Q: A lysine on one of the target's helices meets a tyrosine, a glutamate and a backbone carbonyl of the starting antibody Fv. The target is a Fis family transcriptional regulator from Alteromonadales, possibly a single domain of it.

Target: MRKSDKKLDNQIVKALTQVCHSALEDIDGFEWLTHTVNFDNFPESLKVVCIFDRNAKLAHYLKSDNKDSLTLMITKSLVDIGVELKNAQNQIELDSEENCTLYHGGNWRKRLA

Starting Fv: VH: QVQLQESGPGLVKPSETLSLTCTVSGFSISTGYWHWVRQAPGKGLEWLGVIQDGRYIFYNTPFTSRLTISVDTSKNQFSLKLSSVTAADTAVYYCAREDSSANSHWGQGTLVTVSS VL: EIVLTQSPDFQSVTPKEKVTITCRASQSVYSNLHWYQQKPDQSPKLLIKHASTLVSGIPSRFSGSGSGTDFTLTINSLEAEDAATYYCQQGYEVPYTFGQGTKLEIK

A model of the two together, with the target as the first chain:
């Protein structure tokens, strides 16, 4: 990884950490988020995964009037550091600890691969 | 106007996989809530699962190990596969659309019989 | 999961009379409760959405009320064509669930 890629990744981590703190306060059932990126295909390869505790909470969020709030917070936070997602709908994903347990035995490294 | 049509084999052998397709016309499956529901003969309605906005899938709890729901947006279809079937899986299977205002549209249903 | 219990399971009613069917949820579904009608060999048909909103094209003799855990479907002047099985359904929380059904017959 180039030194410029590491600096940009650190900026992404910082921006997404602020989103995580706001989501923990505002979104019932939200627990954490993570990202993956390959800087050889940037920004298209940037993927943000938001993790809810249970499917009931995830499904409720998706049915609510505020269902776009995570996408909006993430997109704005990345734009503020000069990162523009090309397809936010596909680059931001929602998931749950419940699904990880059901299908990957609770192993997020395996589920996110 | 939205139309939904279930299709697939009406007879499935025990232990095999039940496979159905819902073909949708008049609206894109990339938005909204797309359900599978079944009804055993003489029994009530049982919700199986949903695809939300062509992307997020939720299953009824007893079916999480046997049921796969999938979508093909290029064909405007969504599908159901239920593995390891028994006679208890004999039912009329419905696909249904739910919009953001909770209006619903149902297919006509298709009977699937699980028998040797 | 949220269990919906309907009452009665079966009712035989004279035409023109008022019919009341109840649905009780095991926990609050707020107003996310819907009523369906199903005639023999037909798909379910949505009558009432969000507890009390009459669906377009459904006769005004149908009405719904309630919130939280206790809901009621009312048919104010029963017609012969209303002979069917009626289901409540909650759309608040996965897994979505139906009540066991109420079969309505016309004398």

How should I read the variants?

A: Every structure and outcome here is a model's prediction, plausible but never measured. Numbering is sequential along each chain. H: and L: mark the binder's heavy and light chains, and residues without a prefix are the target's. Each variant is made from the best design so far and compared with it.

Q: What does H:Y56H do in CDR-H2?

A: H:Tyr56 lies against Leu62 and Leu94 and hydrogen-bonds to the Leu94 backbone. With histidine, computed binding goes down sharply. The smaller ring still meets both leucines but loses the hydrogen bond, probably because it cannot reach as far as the tyrosine hydroxyl.

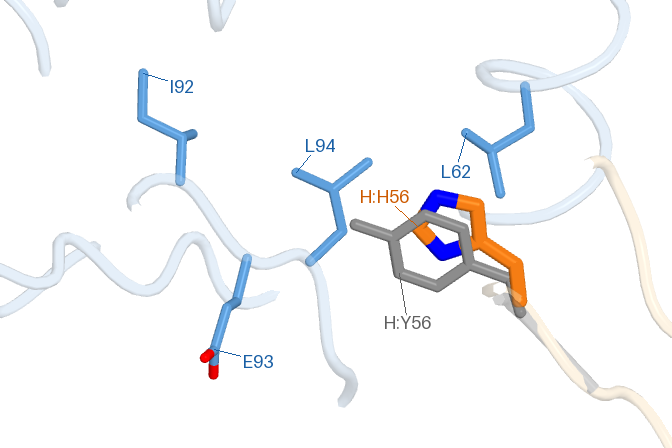
H:Y56H, with the old side chain gray, the new one orange, and target residues including Leu62 and Leu94 blue. Only one of the repeated predictions is pictured each time, with dashes for its possible hydrogen bonds; some don't hold up in repeat predictions, and the text doesn't count them.

Q: And H:Y33F, in CDR-H1?

A: H:Tyr33 rests against Lys63, that helical lysine. Computed binding stays about level, so tyrosine remains. Phenylalanine makes the same contact, suggesting that the hydroxyl adds little.

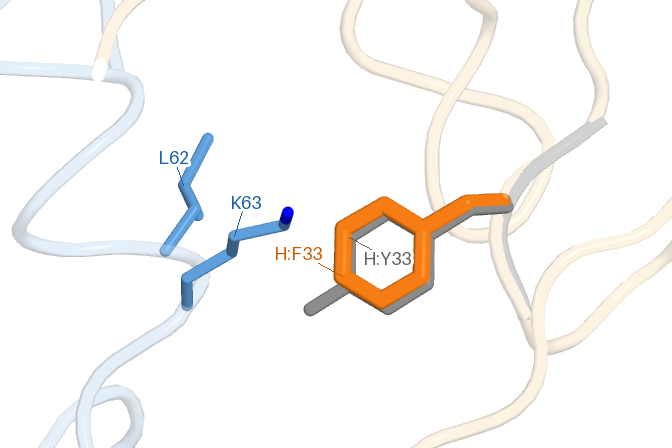
H:Y33F beside Leu62 and Lys63.

Q: What happens with H:D53W?

A: H:Asp53, in CDR-H2, forms a salt bridge with Lys67. The replacement is predicted to destabilize the complex severely. No reliable binding arrangement emerges, plausibly because a bulky neutral ring cannot replace the charge pairing.

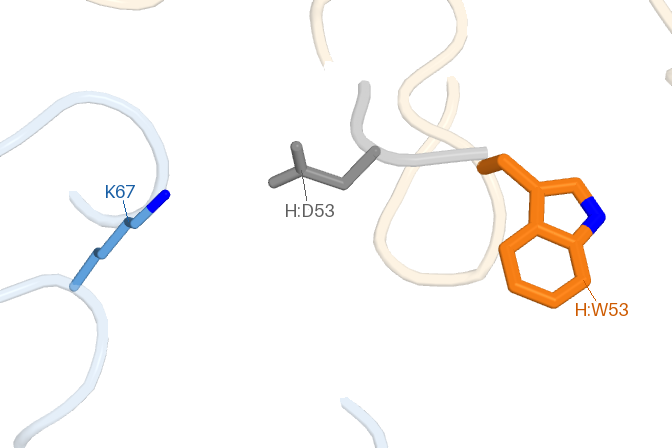
H:D53W near Lys67, laid onto the earlier design's pose.

Q: How does L:E93N fare in CDR-L3?

A: L:Glu93 touches Ala56. The variant is roughly equal by the score and is not kept. Asparagine holds that contact and adds a hydrogen bond to His60, which may only repay the cost of shedding water.

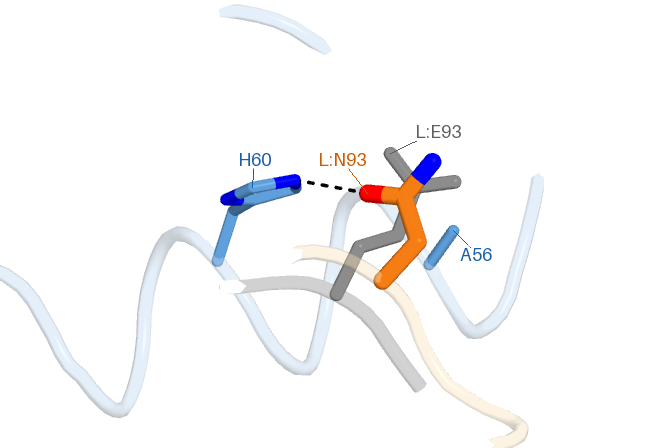
L:E93N with Ala56 and His60.

Q: What about H:R55F?

A: From CDR-H2, H:Arg55 hydrogen-bonds to the backbone of Gln89 and Ile92 and leans on the target's Glu93. Phenylalanine is predicted to impair binding greatly. The Fv's placement becomes uncertain, likely because the ring has no donors for those backbone carbonyls.

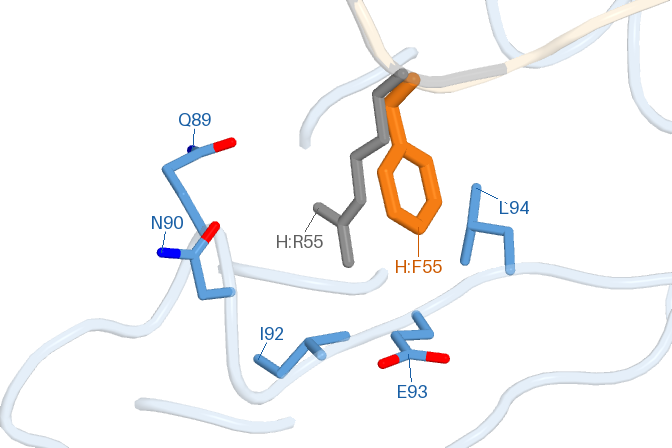
H:R55F overlaid on the earlier pose, near Gln89, Ile92 and Glu93.

Q: What comes of H:Y56R?

A: This removes the tyrosine spanning Leu62 and Leu94, and the variant is far inferior by the score. It has no dependable pose. A flexible, charged side chain presumably suits two leucines poorly, even though it can donate hydrogen bonds.

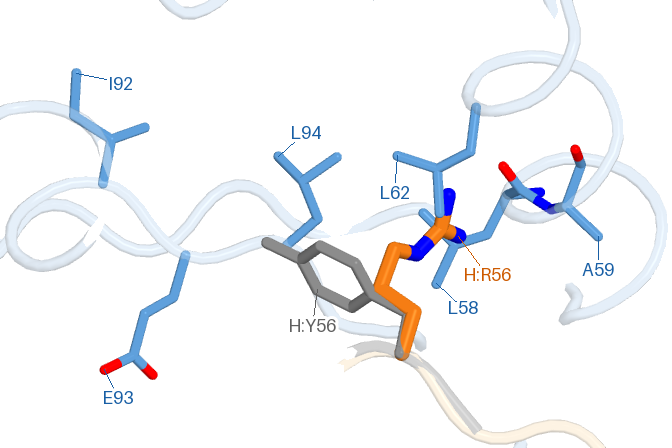
H:Y56R placed on the earlier pose, by Leu58, Leu62 and Leu94.

Q: And L:V94I?

A: L:Val94, in CDR-L3, contacts Asn55 and Ala59. Isoleucine is predicted to improve binding and is carried forward. It keeps both contacts and also reaches Ala56. Small alanines leave room along a helix face, and the extra carbon probably fills some of it.

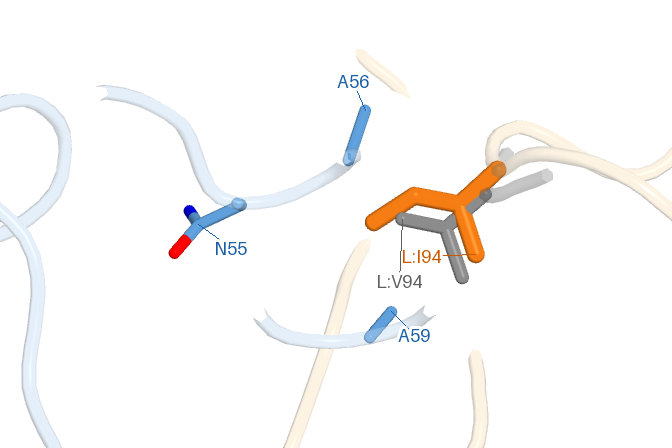
L:V94I against Asn55, Ala56 and Ala59.

Q: What is the effect of H:R55A?

A: In the best design so far, H:Arg55 still bonds to the backbone of Gln89 and Ile92. Computed binding goes down steeply with alanine, and the pose is unresolved. Since both a large and a small nonpolar residue fare badly, arginine's long polar reach seems to be what matters.

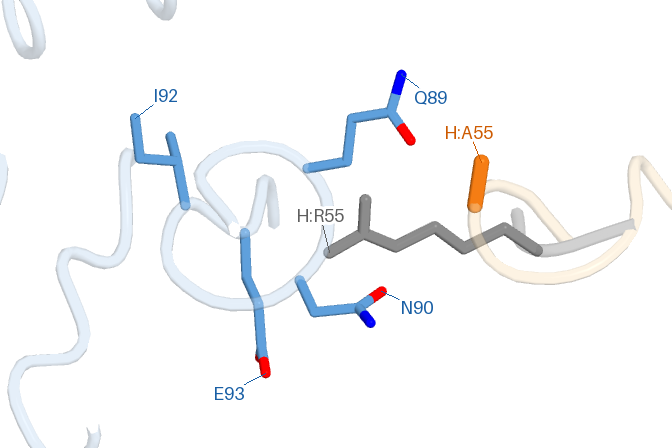
H:R55A superimposed on the earlier pose, with Gln89 and Ile92.

Q: How about L:Y96W?

A: L:Tyr96, in CDR-L3, only grazes Lys63. Tryptophan is predicted to diminish binding. It finds no consistent target contact, and the hydrogen bond from the L:Gly91 backbone to Lys63 disappears. The larger ring may disturb the loop around the lysine.

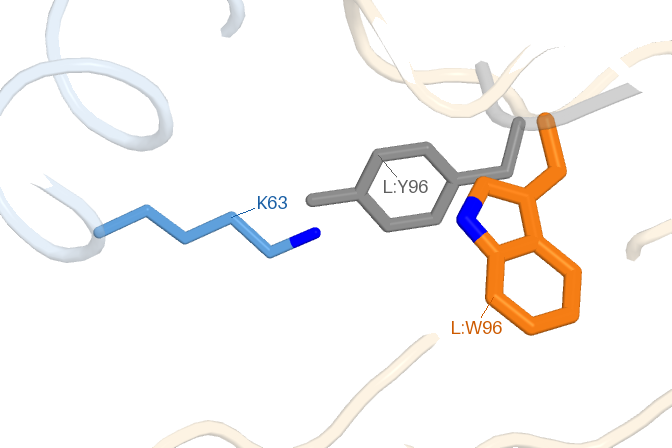
L:Y96W next to Lys63.

Q: Where does L:I94Y land?

A: L:Ile94 covers Asn55, Ala56 and Ala59. Tyrosine is inferior by the score, so isoleucine stays. The ring touches only Ala59, while L:Gly91 loses its bond to Lys63 and L:Glu93 leaves Ala56. It is probably too large to let the loop sit close to the helix.

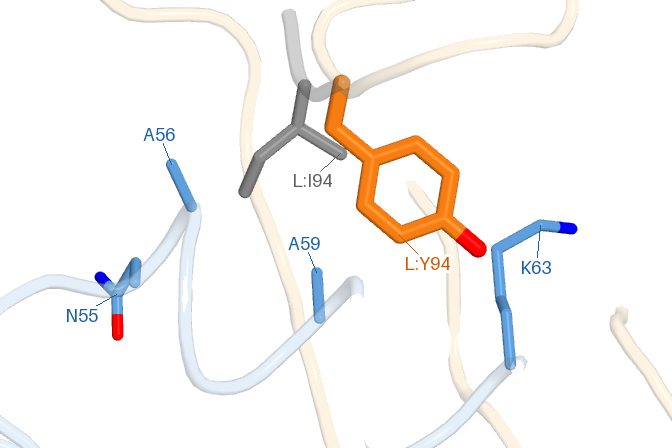
L:I94Y with Asn55, Ala56, Ala59 and Lys63.

Q: What does L:Y96G do?

A: L:Tyr96 has just its marginal contact with Lys63. Removing the side chain is predicted to destabilize the complex greatly, leaving no well-defined pose. That faint contact does not explain the loss. The ring may support the loop's shape, which glycine would loosen.

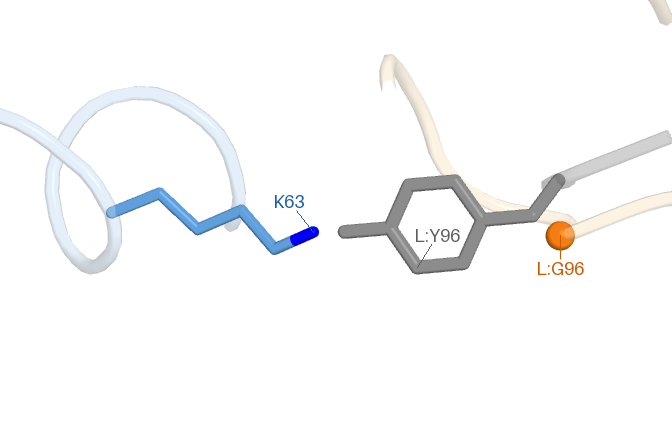
L:Y96G and the target's Lys63.

Q: And H:F58T, in CDR-H2?

A: H:Phe58 spreads across Asn55, Leu58, Ala59 and Leu62. Threonine is predicted to diminish binding drastically. No trustworthy pose remains, likely because a short polar side chain cannot cover this mostly nonpolar stretch of helix.

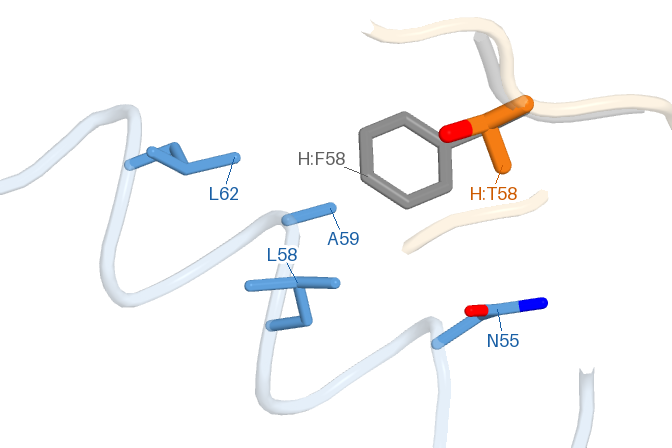
H:F58T set onto the earlier pose, facing Asn55, Leu58, Ala59 and Leu62.

Q: How does H:Y56V compare?

A: The tyrosine supplies both leucine contacts and the bond to the Leu94 backbone. By the score, valine is far inferior, and the Fv has no settled position. Being hydrophobic is apparently not enough, as valine lacks both length and a hydroxyl.

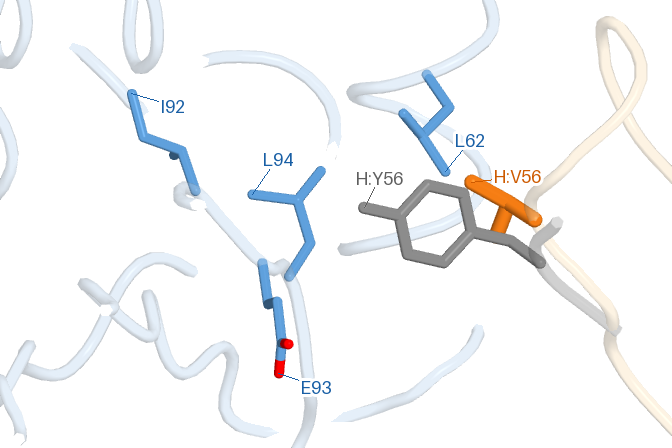
H:Y56V near Leu62, Ile92 and Leu94.

Q: What happens with H:Y33N?

A: The ring of H:Tyr33 sits against Lys63. With asparagine, computed binding goes up, and this becomes the best design so far. The new side chain hardly reaches Lys63, so the contacts do not explain the gain. Perhaps an aromatic ring, whether tyrosine or phenylalanine, crowds a lysine that prefers a small polar neighbor.

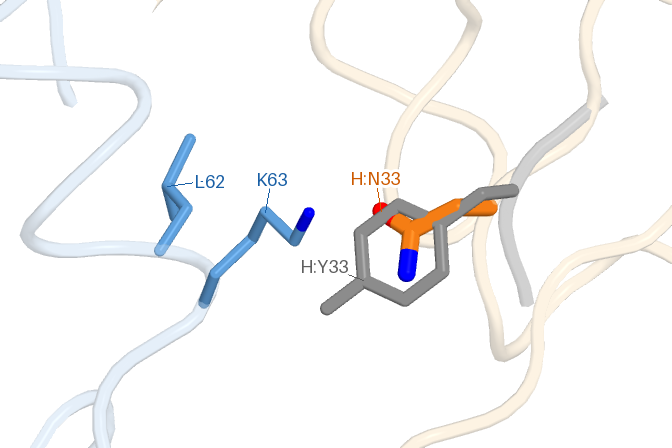
H:Y33N alongside Leu62 and Lys63.

Q: What about H:Y56W?

A: H:Tyr56 still links Leu62 to Leu94 and its backbone. Tryptophan is predicted to impair binding, though not drastically. It touches both leucines without making the hydrogen bond. Elsewhere, H:Gln52 parts from Leu62, L:Gly91 from Lys63 and L:Tyr92 from His60. A large ring seems to preserve some packing while shifting the fit.

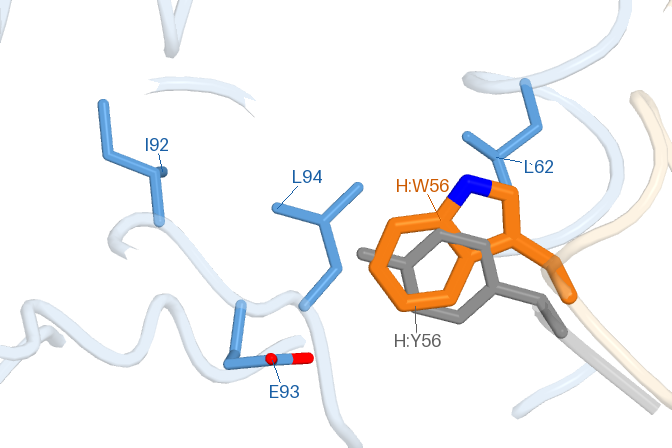
H:Y56W with Leu62, Ile92 and Leu94.

Q: And H:Q52I?

A: H:Gln52, in CDR-H2, rests on Leu62. Isoleucine is predicted to boost binding and is kept. It contacts Ala59, Leu62 and Lys63, probably because a branched hydrocarbon suits the two nonpolar residues and the lysine's carbon stem. L:Tyr96 now hydrogen-bonds to Lys63 in place of L:Gly91, and L:Tyr92 loses touch with His60.

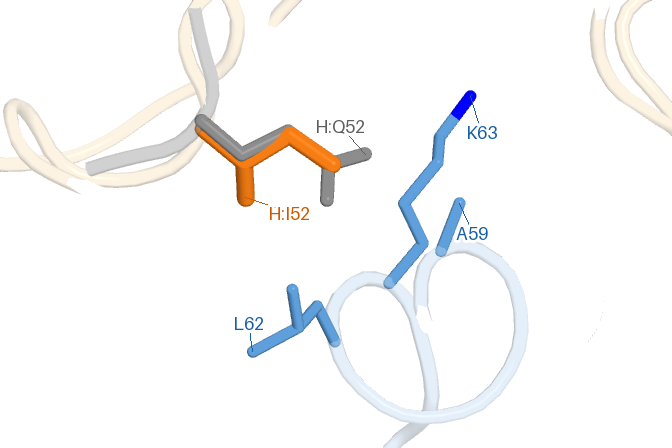
H:Q52I against Ala59, Leu62 and Lys63.

Q: Which design is best overall?

A: It carries H:Y33N/H:Q52I/L:V94I. It is far superior to the start by the score, and its interface is predicted with confidence. That interface also includes a framework contact, H:Thr64 against Leu102.

Final Fv: VH: QVQLQESGPGLVKPSETLSLTCTVSGFSISTGNWHWVRQAPGKGLEWLGVIIDGRYIFYNTPFTSRLTISVDTSKNQFSLKLSSVTAADTAVYYCAREDSSANSHWGQGTLVTVSS VL: EIVLTQSPDFQSVTPKEKVTITCRASQSVYSNLHWYQQKPDQSPKLLIKHASTLVSGIPSRFSGSGSGTDFTLTINSLEAEDAATYYCQQGYEIPYTFGQGTKLEIK

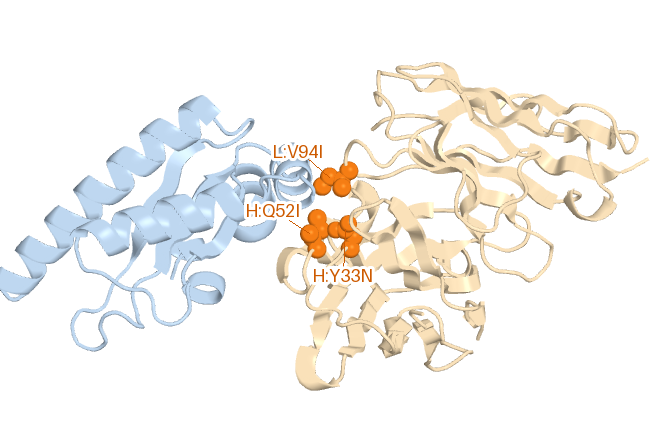
The whole final complex, with the target pale blue, the binder pale orange and side chains that differ from the start as orange spheres.

Q: What does this target want from a binder?

A: The predictions favor a CDR-H2 that combines packing with specific polar bonds. That means aspartate at H:53 for Lys67, arginine at H:55 for the backbone of Gln89 and Ile92, and tyrosine at H:56 to cover Leu62 and Leu94 while bonding to the strand.

Along the helix around Ala59, they favor fitted nonpolar side chains: phenylalanine at H:58 and isoleucine at H:52 and L:94. Around Lys63, they favor a small polar asparagine at H:33 and tyrosine at L:96, alongside the salt bridge from H:Glu98, which no variant tests.

They disfavor replacing H:Asp53 or H:Arg55 with nonpolar residues, giving up the tyrosine at H:56, shrinking H:Phe58 or L:Tyr96, and putting oversized rings at L:94 or L:96.